Engineer: The target is the KH domain of K homology domain-containing protein 4 from Mycosarcoma maydis: FEVRFQIELANEHREFISGKKNGKVNKVMKQCGVRIKFETFNDYNFLIDVSGNDRNGVLQGLGLLQEELP

The starting binder is an antibody Fv: VH: EVQLVQSGAEVKKPGESLKISCKGSGYGLTVVPMGWVRQMPGKGLEWMGDIIMTFNIITYSEKFKVQVTISADKSISTAYLQWSSLKASDTAMYYCARNMLLEETKKIVGIAYWGQGTLVTVSS VL: DIVMTQTPLSLSVTPGQPASISCRSSQSLVAVNGDNYLHWYLQKPGQSPQLLIYKASTRASGVPDRFSGSGSGTDFTLKISRVEAEDVGVYYCSQNISLSETFGQGTKVEIK

In silico complex, binder last:
């Protein structure tokens, strides 16, 4: 089975969450065993799709991403 | 210190609505779920669902997903469990529950924090 | 939902003797990182549940070392090396690897 959460965030947060050359996102994906995908949504917001094989990895990934938000 | 304080016991009649609350303290807003667990008189623990307040992500147990509503007000760190029309079979103890976050790894494991329980009695 | 099955459902133990409780899951509880997301709780009479063991074998803070957990995958065991009067209550296993958490039926432990 797959656990997947989709989150809508303001576009201004995208670079803070992804980091330089996606470095922060890649570290989170490797550390938590999850896939993180950014999707364009509209002029104000983007979507983050976090998915994985177990709930704990996905929640851990969300927690690490939250640390990059104001 | 993490604390979960629930609203007081309720005595209700069938058909009435009810909203009970659980206020958490001792931690900042996080992605750690705040859940609800039912225990019917003389019975075991049943996980009903939880909410991740930061992102307003709600997960329901299949059994409870059309019977209750889980919500939260993150500005006051409070989760809610709500019925639109109570039944006698809703008589139970209801616990709020928060998983433990392992700070070193950010892993979310078992439920380390439990409220004191809210006894809901529904009788004619 | 992942079904959690405990055996026995009731256990009567002479003080000072060991006790053992089994928990089996309908699916593997092993996460990608190799950890088992299986947890044990004790609910003493008239109290809220308390966490005893998390990740199959790690004791929660303040839990005596006479409590130990073992197992992996789908088969797990909680052991109490020497049962004391304060250990009376209902023991539950649970998992949080999937979207829905689930509990076993509970095992009532009594002193005879």
């Amino acid at each position: 089975f797959e656990v997947r959460f989709q989150i809508e965030l303001a576009n201004e947060h995208r670079e803070f969450i992804s980091g330089k050359k996606n470095g922060k996102v890649n570290k989170v994906m490797k550390q938590c065993g999850v896939r993180i995908k950014f999707e364009t949504f509209n002029d104000y917001n983007f979507l983050i799709d976090v998915s994985g094989n177990d709930r704990n990895g996905v929640l851990q990934g969300l927690g690490l991403l939250q640390e990059e938000l104001p | 210190e993490v604390q979960l304080v629930q609203s007081g016991a309720e005595v209700k009649k069938p058909g009435e609505s009810l909203k009970i609350s659980c206020k958490g303290s001792g931690y900042g807003l996080t992605v750690v779920p705040m859940g609800w667990v039912r225990q019917m008189p003389g019975k075991g623990l049943e996980w009903m669902g939880d909410i991740i307040m930061t992102f307003n992500i709600i997960t329901y147990s299949e059994k409870f997903k059309v019977q209750v509503t889980i919500s939260a007000d993150k500005s006051i760190s409070t989760a809610y469990l709500q019925w639109s029309s109570l039944k006698a079979s809703d008589t139970a103890m209801y616990y709020c529950a928060r998983n433990m976050l392992l700070e070193e790894t950010k892993k979310i494991v078992g439920i380390a924090y439990w409220g004191q329980g809210t006894l809901v009695t529904v009788s004619s | 939902d992942i079904v959690m099955t405990q055996t026995p459902l009731s256990l009567s133990v002479t003080p000072g003797q060991p006790a053992s409780i089994s928990c089996r899951s309908s699916q593997s509880l092993v996460a990608v990182n190799g950890d088992n997301y299986l947890h044990w709780y004790l609910q003493k009479p008239g109290q809220s549940p308390q966490l005893l063991i998390y990740k199959a074998s790690t004791r929660a803070s303040g839990v005596p070392d006479r409590f130990s957990g073992s197992g992996s995958g789908t088969d797990f065991t909680l052991k109490i090396s020497r049962v004391e009067a304060e250990d009376v209550g209902v023991y539950y296993c649970s998992q949080n690897i999937s979207l829905s958490e689930t509990f076993g039926q509970g095992t009532k432990v009594e002193i005879k």

How does it sit?

Analyst: Every structure and effect here comes from computational prediction, not measurement. H: and L: mark the binder's heavy and light chains, each numbered sequentially; unprefixed residues are the target's.

Heavy-chain loops cover the target's helical Leu59, Leu62 and Gln66, while H:Phe55, H:Ile57 and L:Leu99 rest against the strand bearing Val3, Phe5 and Ile7. H:Asp50 and L:Glu101 both form salt bridges with Arg55.

Engineer: Does tyrosine in place of H:Thr54, with glutamate in place of L:Ser98, sacrifice binding strength?

Analyst: No, predicted strength is preserved. The CDR-H2 tyrosine keeps threonine's contact with Gln66 and also reaches Leu69, while the CDR-L3 glutamate meets Phe1 as serine does. With no clear gain, the start remains the current lead.

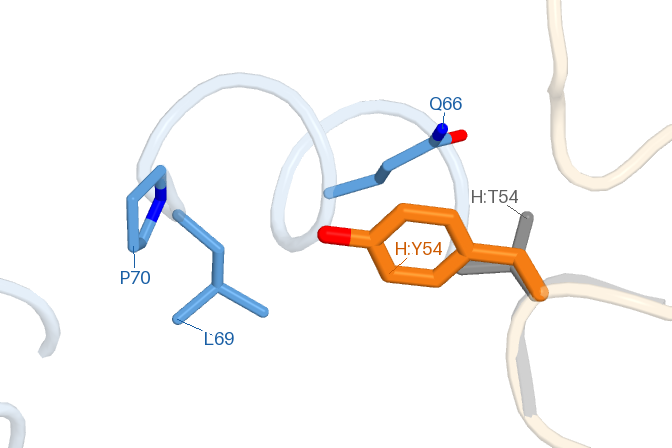
Tyrosine in place of H:Thr54 near Gln66, Leu69 and Pro70, with the old side chain gray, the new orange and target residues blue. Throughout, dashed lines are the polar contacts of just the one model drawn; the text goes by what most predictions agree on, which may be fewer bonds.

Engineer: Is glutamine in place of L:Glu101 likely to hurt the interaction?

Analyst: No, it is expected to stay the same. This CDR-L3 swap gives up a salt bridge to Arg55, which suggests that bridge is dispensable, although new hydrogen bonds from L:Asn96 to Asn56 may compensate. The swap is not kept.

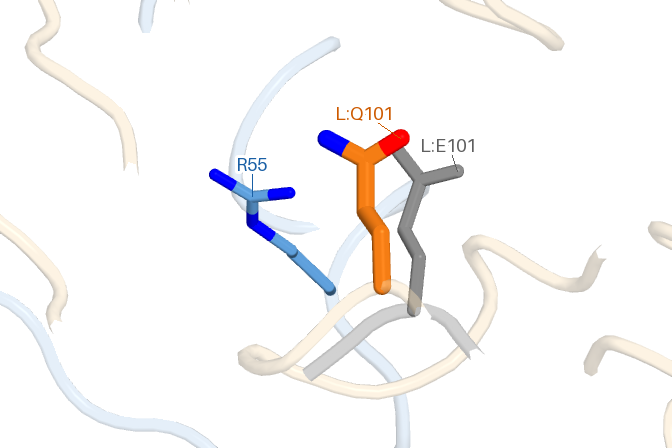
Glutamine in place of L:Glu101, beside target Arg55.

Engineer: State whether lysine in place of L:Val32 is favourable or unfavourable for binding.

Analyst: Neither; it looks neutral in the model. This CDR-L1 position trades a backbone hydrogen bond to Asp54 for contact with Asn53, apparently an even exchange. Valine stays.

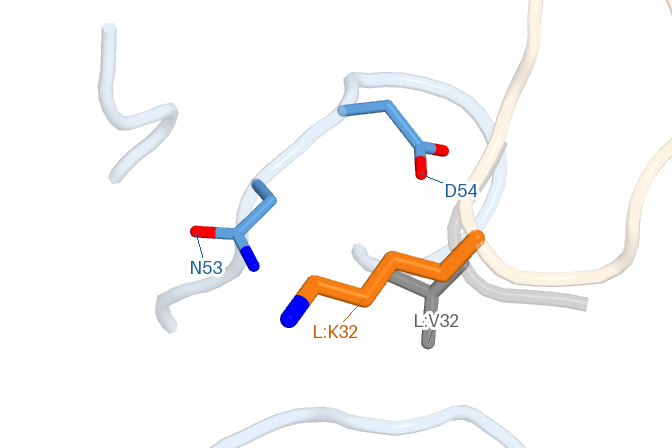
Lysine in place of L:Val32, with target Asn53 and Asp54.

Engineer: Statement: valine in place of H:Thr54 would impair recognition. True?

Analyst: Not true; predicted recognition improves, and this becomes the current lead. Both residues lie against Gln66, but valine has a methyl where threonine has a hydroxyl. Since the step containing tyrosine brings no gain, a compact nonpolar group may suit this spot best.

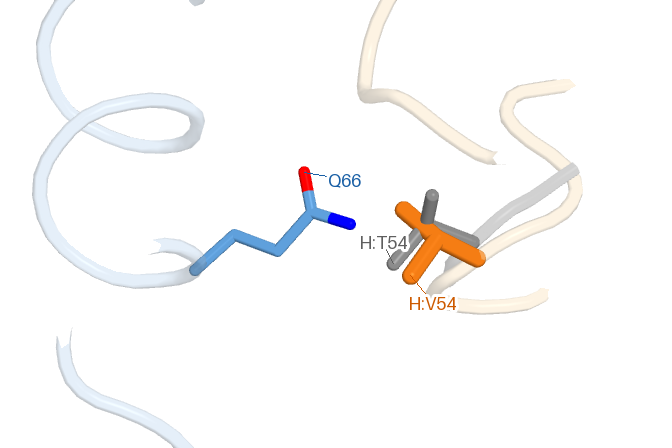
Valine in place of H:Thr54, beside target Gln66.

Engineer: Is histidine in place of H:Leu29 likely to be harmful to binding?

Analyst: Yes, it is predicted to be harmful, so leucine stays. The backbone hydrogen bond from this CDR-H1 position to Gln66 survives. Elsewhere, H:Phe55 loses Leu69 and H:Lys107 gains a hydrogen bond to Gln60, so the contacts offer no clear explanation.

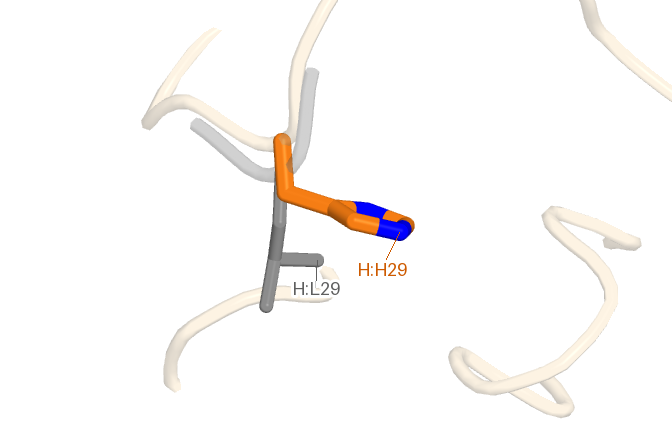
Histidine in place of H:Leu29, with no target residue close enough to draw.

Engineer: Does valine in place of L:Ile97 sacrifice binding strength?

Analyst: No, computed strength holds. Though one carbon smaller, valine still touches Asp54 and keeps the main-chain hydrogen bond with Arg55, which needs no particular side chain. The current lead is unchanged.

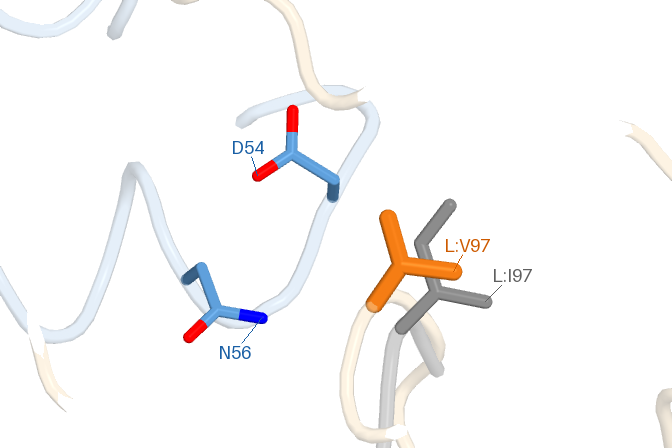
Valine in place of L:Ile97, with target Asp54 and Asn56.

Engineer: Would tryptophan in place of L:Glu101 hurt the interaction?

Analyst: No, the modelled interaction stays about level. Tryptophan still lies against Arg55 but cannot form the salt bridge. As with glutamine, the charge seems optional, perhaps because H:Asp50 already pairs with that arginine. Glutamate remains.

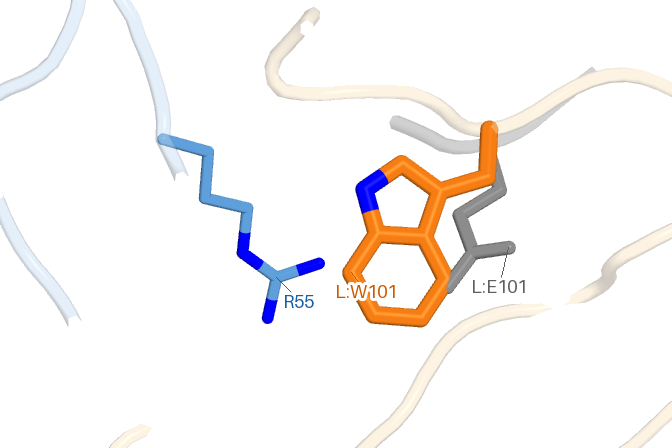
Tryptophan in place of L:Glu101, beside target Arg55.

Engineer: State whether tryptophan in place of H:Ile57 is favourable or unfavourable.

Analyst: Unfavourable, by prediction, and it is dropped. In the current lead, this CDR-H2 isoleucine touches Phe5 and Ile7; tryptophan meets Val3 and Phe5. Meanwhile H:Val31 loses Leu62 and Gly63, and H:Leu29 loses its bond to Gln66. The bulky ring may shift the binder, loosening CDR-H1 from the helix.

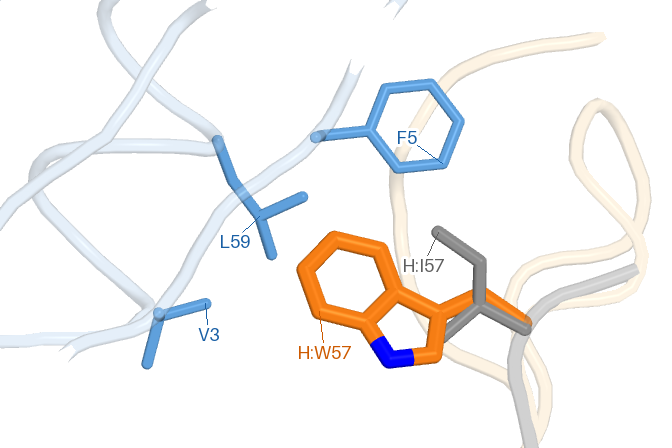
Tryptophan in place of H:Ile57 near target Val3, Phe5 and Leu59, with the old binder laid onto the new pose.

Engineer: Statement: histidine in place of H:Leu29, with lysine in place of H:Asn99, would impair recognition. True?

Analyst: True, predicted recognition is impaired, and neither swap is kept. Histidine now lacks the backbone bond to Gln66. In CDR-H3, asparagine only grazes Arg55, whereas lysine brings a like charge close to it. Repulsion is plausible, but histidine is unfavourable alone, so lysine's share is uncertain.

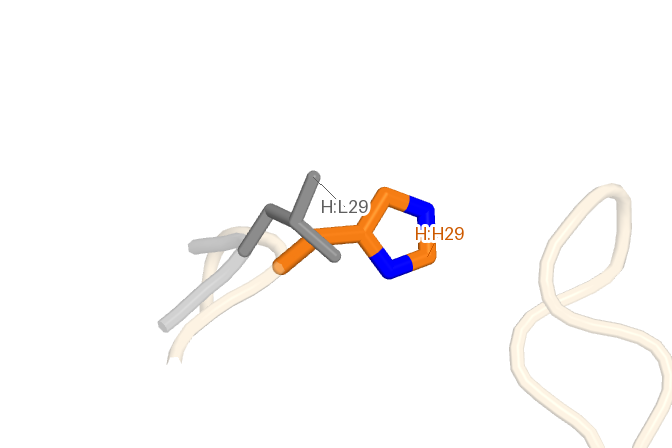
Histidine in place of H:Leu29, with no target residue within drawing range.

Engineer: Is leucine in place of H:Ile57, with glycine in place of L:Ser98, likely to be harmful?

Analyst: No, the prediction is neutral. Leucine keeps both Phe5 and Ile7, consistent with a site suited to a medium aliphatic side chain. Glycine largely gives up serine's contact with Phe1. The current lead stands.

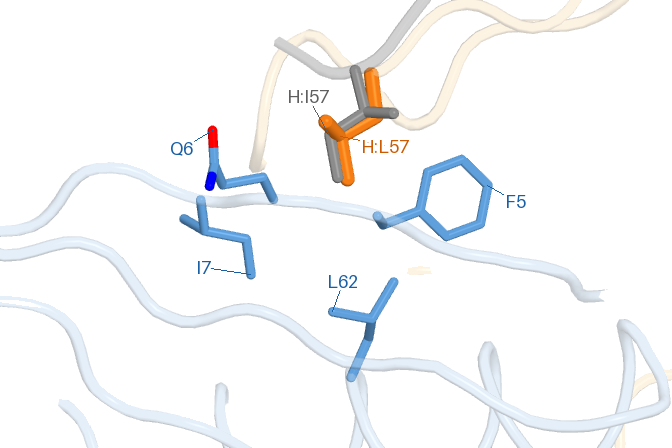
Leucine in place of H:Ile57, with target Phe5, Gln6, Ile7 and Leu62.

Engineer: Does tyrosine in place of L:Val32 sacrifice binding strength?

Analyst: No, predicted strength improves, making this the current lead. Tyrosine retains the backbone bond to Asp54, spreads across Gln31, Cys32 and Gly33, and hydrogen-bonds to the backbone of Lys30. A broad ring with a polar tip probably covers this helix end in a way that valine and lysine do not.

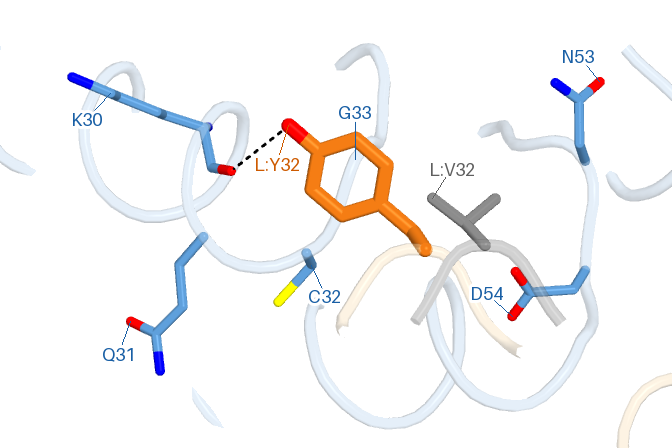
Tyrosine in place of L:Val32, with target Lys30 through Gly33, Asn53 and Asp54.

Engineer: Is threonine in place of L:Ser98 likely to hurt the interaction?

Analyst: Yes, it is predicted to hurt greatly, so serine stays. Either residue only brushes Arg55. Farther away, H:Val31 loses its packing against Gln66 and H:Lys106 loses packing against Leu64 and Glu67, while CDR-H2 gains contacts. Threonine's branching might disturb CDR-L3, but the contacts do not explain so large a drop.

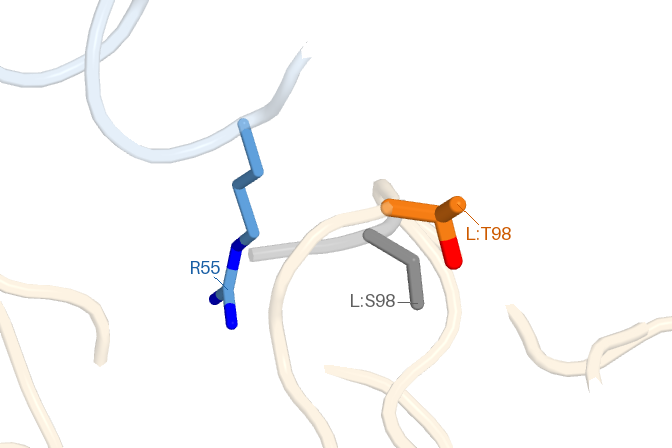
Threonine in place of L:Ser98, near target Arg55.

Engineer: State whether asparagine in place of H:Thr59 is favourable or unfavourable.

Analyst: Unfavourable in the model, and it is not carried forward. Asparagine settles against Phe5, which the CDR-H2 threonine scarcely reaches. However, hydrogen bonds from L:Tyr32 to Lys30 and from L:Tyr37 to Asn56 disappear. Those distant losses may outweigh the gains.

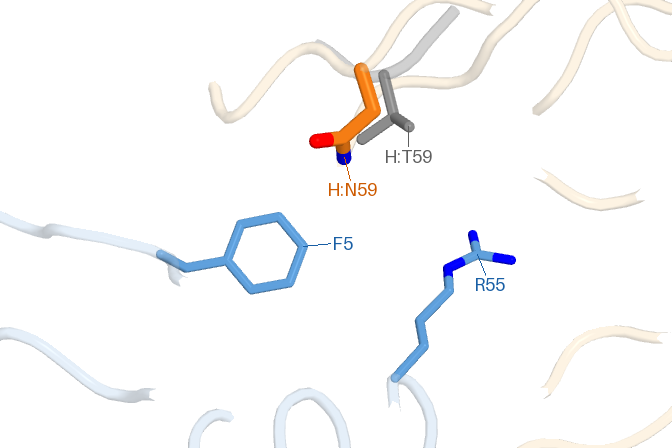
Asparagine in place of H:Thr59, with target Phe5 and Arg55.

Engineer: Statement: asparagine in place of L:Tyr32, with tyrosine in place of L:Ser98, would impair recognition. True?

Analyst: Not true; computed recognition stays steady. Asparagine keeps the Asp54 backbone bond and touches Asn53, but leaves the patch from Lys30 to Gly33. The new tyrosine reaches Val3 and Asp54, possibly offsetting that loss, though this step cannot separate the effects. Neither swap is kept.

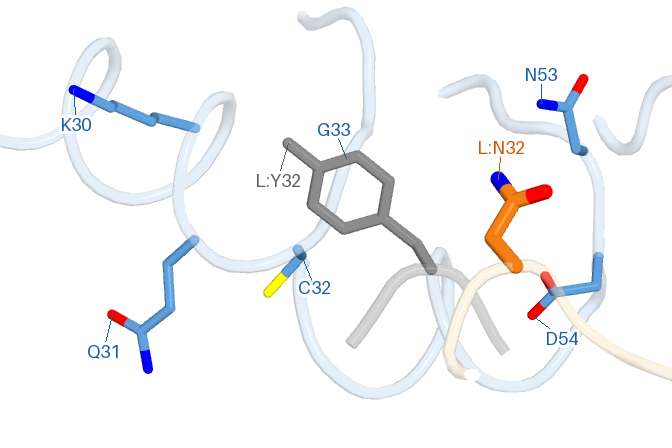
Asparagine in place of L:Tyr32, with target Lys30 through Gly33, Asn53 and Asp54.

Engineer: Is proline in place of H:Phe55 likely to be harmful?

Analyst: Yes, the predicted harm is large, and phenylalanine stays. Its ring rests on Ile7 in the current lead. The proline variant cannot be placed reliably on the target, so its contacts are unknown. Losing the ring and constraining the CDR-H2 backbone could both contribute.

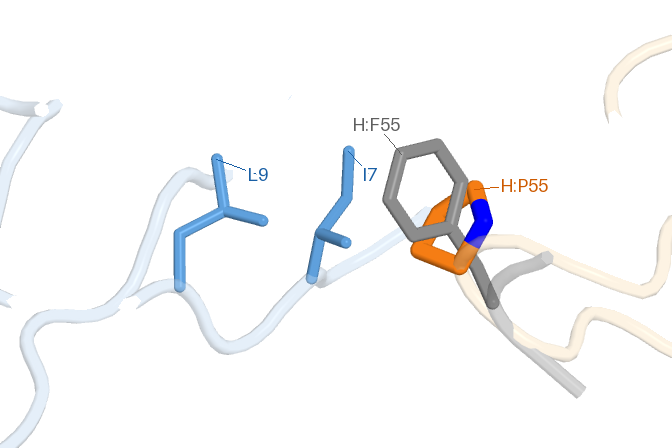
Proline in place of H:Phe55 near target Ile7 and Leu9, with the variant laid onto the earlier design's pose.

Engineer: Does proline in place of H:Ile108, with threonine in place of L:Tyr37, sacrifice binding strength?

Analyst: No, predicted strength improves, and both swaps join the current lead. Where the CDR-H3 isoleucine touches Leu59, proline fits against Asn56, Leu59 and Gln60. The smaller CDR-L1 threonine gives up tyrosine's hydrogen bond and packing with Asn56, and H:Lys107 gains a salt bridge to Asp54. Removing the tyrosine may make room for CDR-H3, but neither swap can be credited alone.

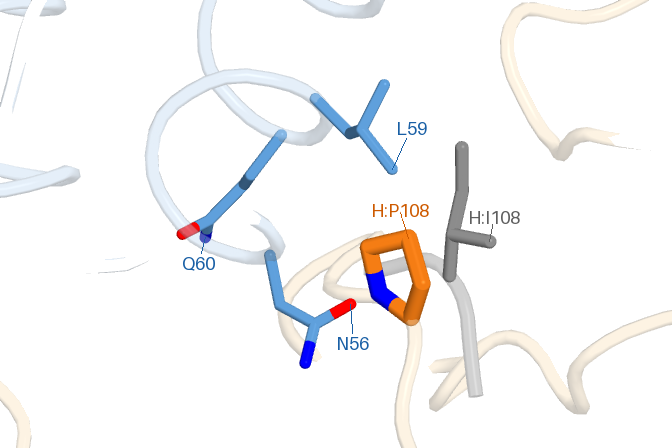
Proline in place of H:Ile108, with target Asn56, Leu59 and Gln60.

Engineer: Which design is best overall?

Analyst: The one carrying H:Val54, H:Pro108, L:Tyr32 and L:Thr37. Its predicted binding is far better than the start's, and its interface is modelled with confidence. Its sequence is: VH: EVQLVQSGAEVKKPGESLKISCKGSGYGLTVVPMGWVRQMPGKGLEWMGDIIMVFNIITYSEKFKVQVTISADKSISTAYLQWSSLKASDTAMYYCARNMLLEETKKPVGIAYWGQGTLVTVSS VL: DIVMTQTPLSLSVTPGQPASISCRSSQSLVAYNGDNTLHWYLQKPGQSPQLLIYKASTRASGVPDRFSGSGSGTDFTLKISRVEAEDVGVYYCSQNISLSETFGQGTKVEIK

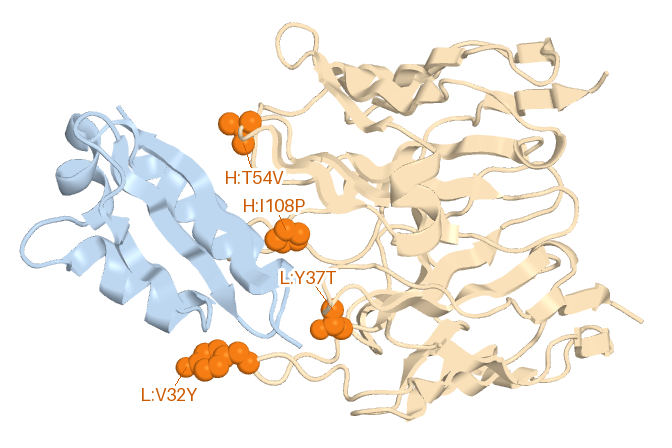
The whole final complex, with the target pale blue, the binder pale orange and side chains that differ from the start as orange spheres.

Engineer: What does this target want from a binder?

Analyst: The predictions favour nonpolar cover for its helix and strand. H:Val31, H:Pro33, H:Ile52, H:Val54 and H:Pro108 line the helix from Asn56 to Gln66, while H:Phe55, H:Ile57 and L:Leu99 cover Ile7, Phe5 and Val3. Polar contacts complete the site: H:Asp50 and the L:Ile97 backbone hold Arg55, H:Lys107 pairs with Asp54, L:Asn96 bonds to Asn56, and H:Thr105 makes a backbone bond to Gln60.

They favour compact valine at H:54, a medium aliphatic residue at H:57, tyrosine at L:32, and proline at H:108 together with threonine at L:37. L:Tyr32 retains only its Gly33 contact in the final model, and L:101 need not be charged.

They disfavour proline at H:55 and threonine at L:98 most strongly. Also disfavoured are tryptophan at H:57, asparagine at H:59, and histidine at H:29, whether alone or with lysine at H:99.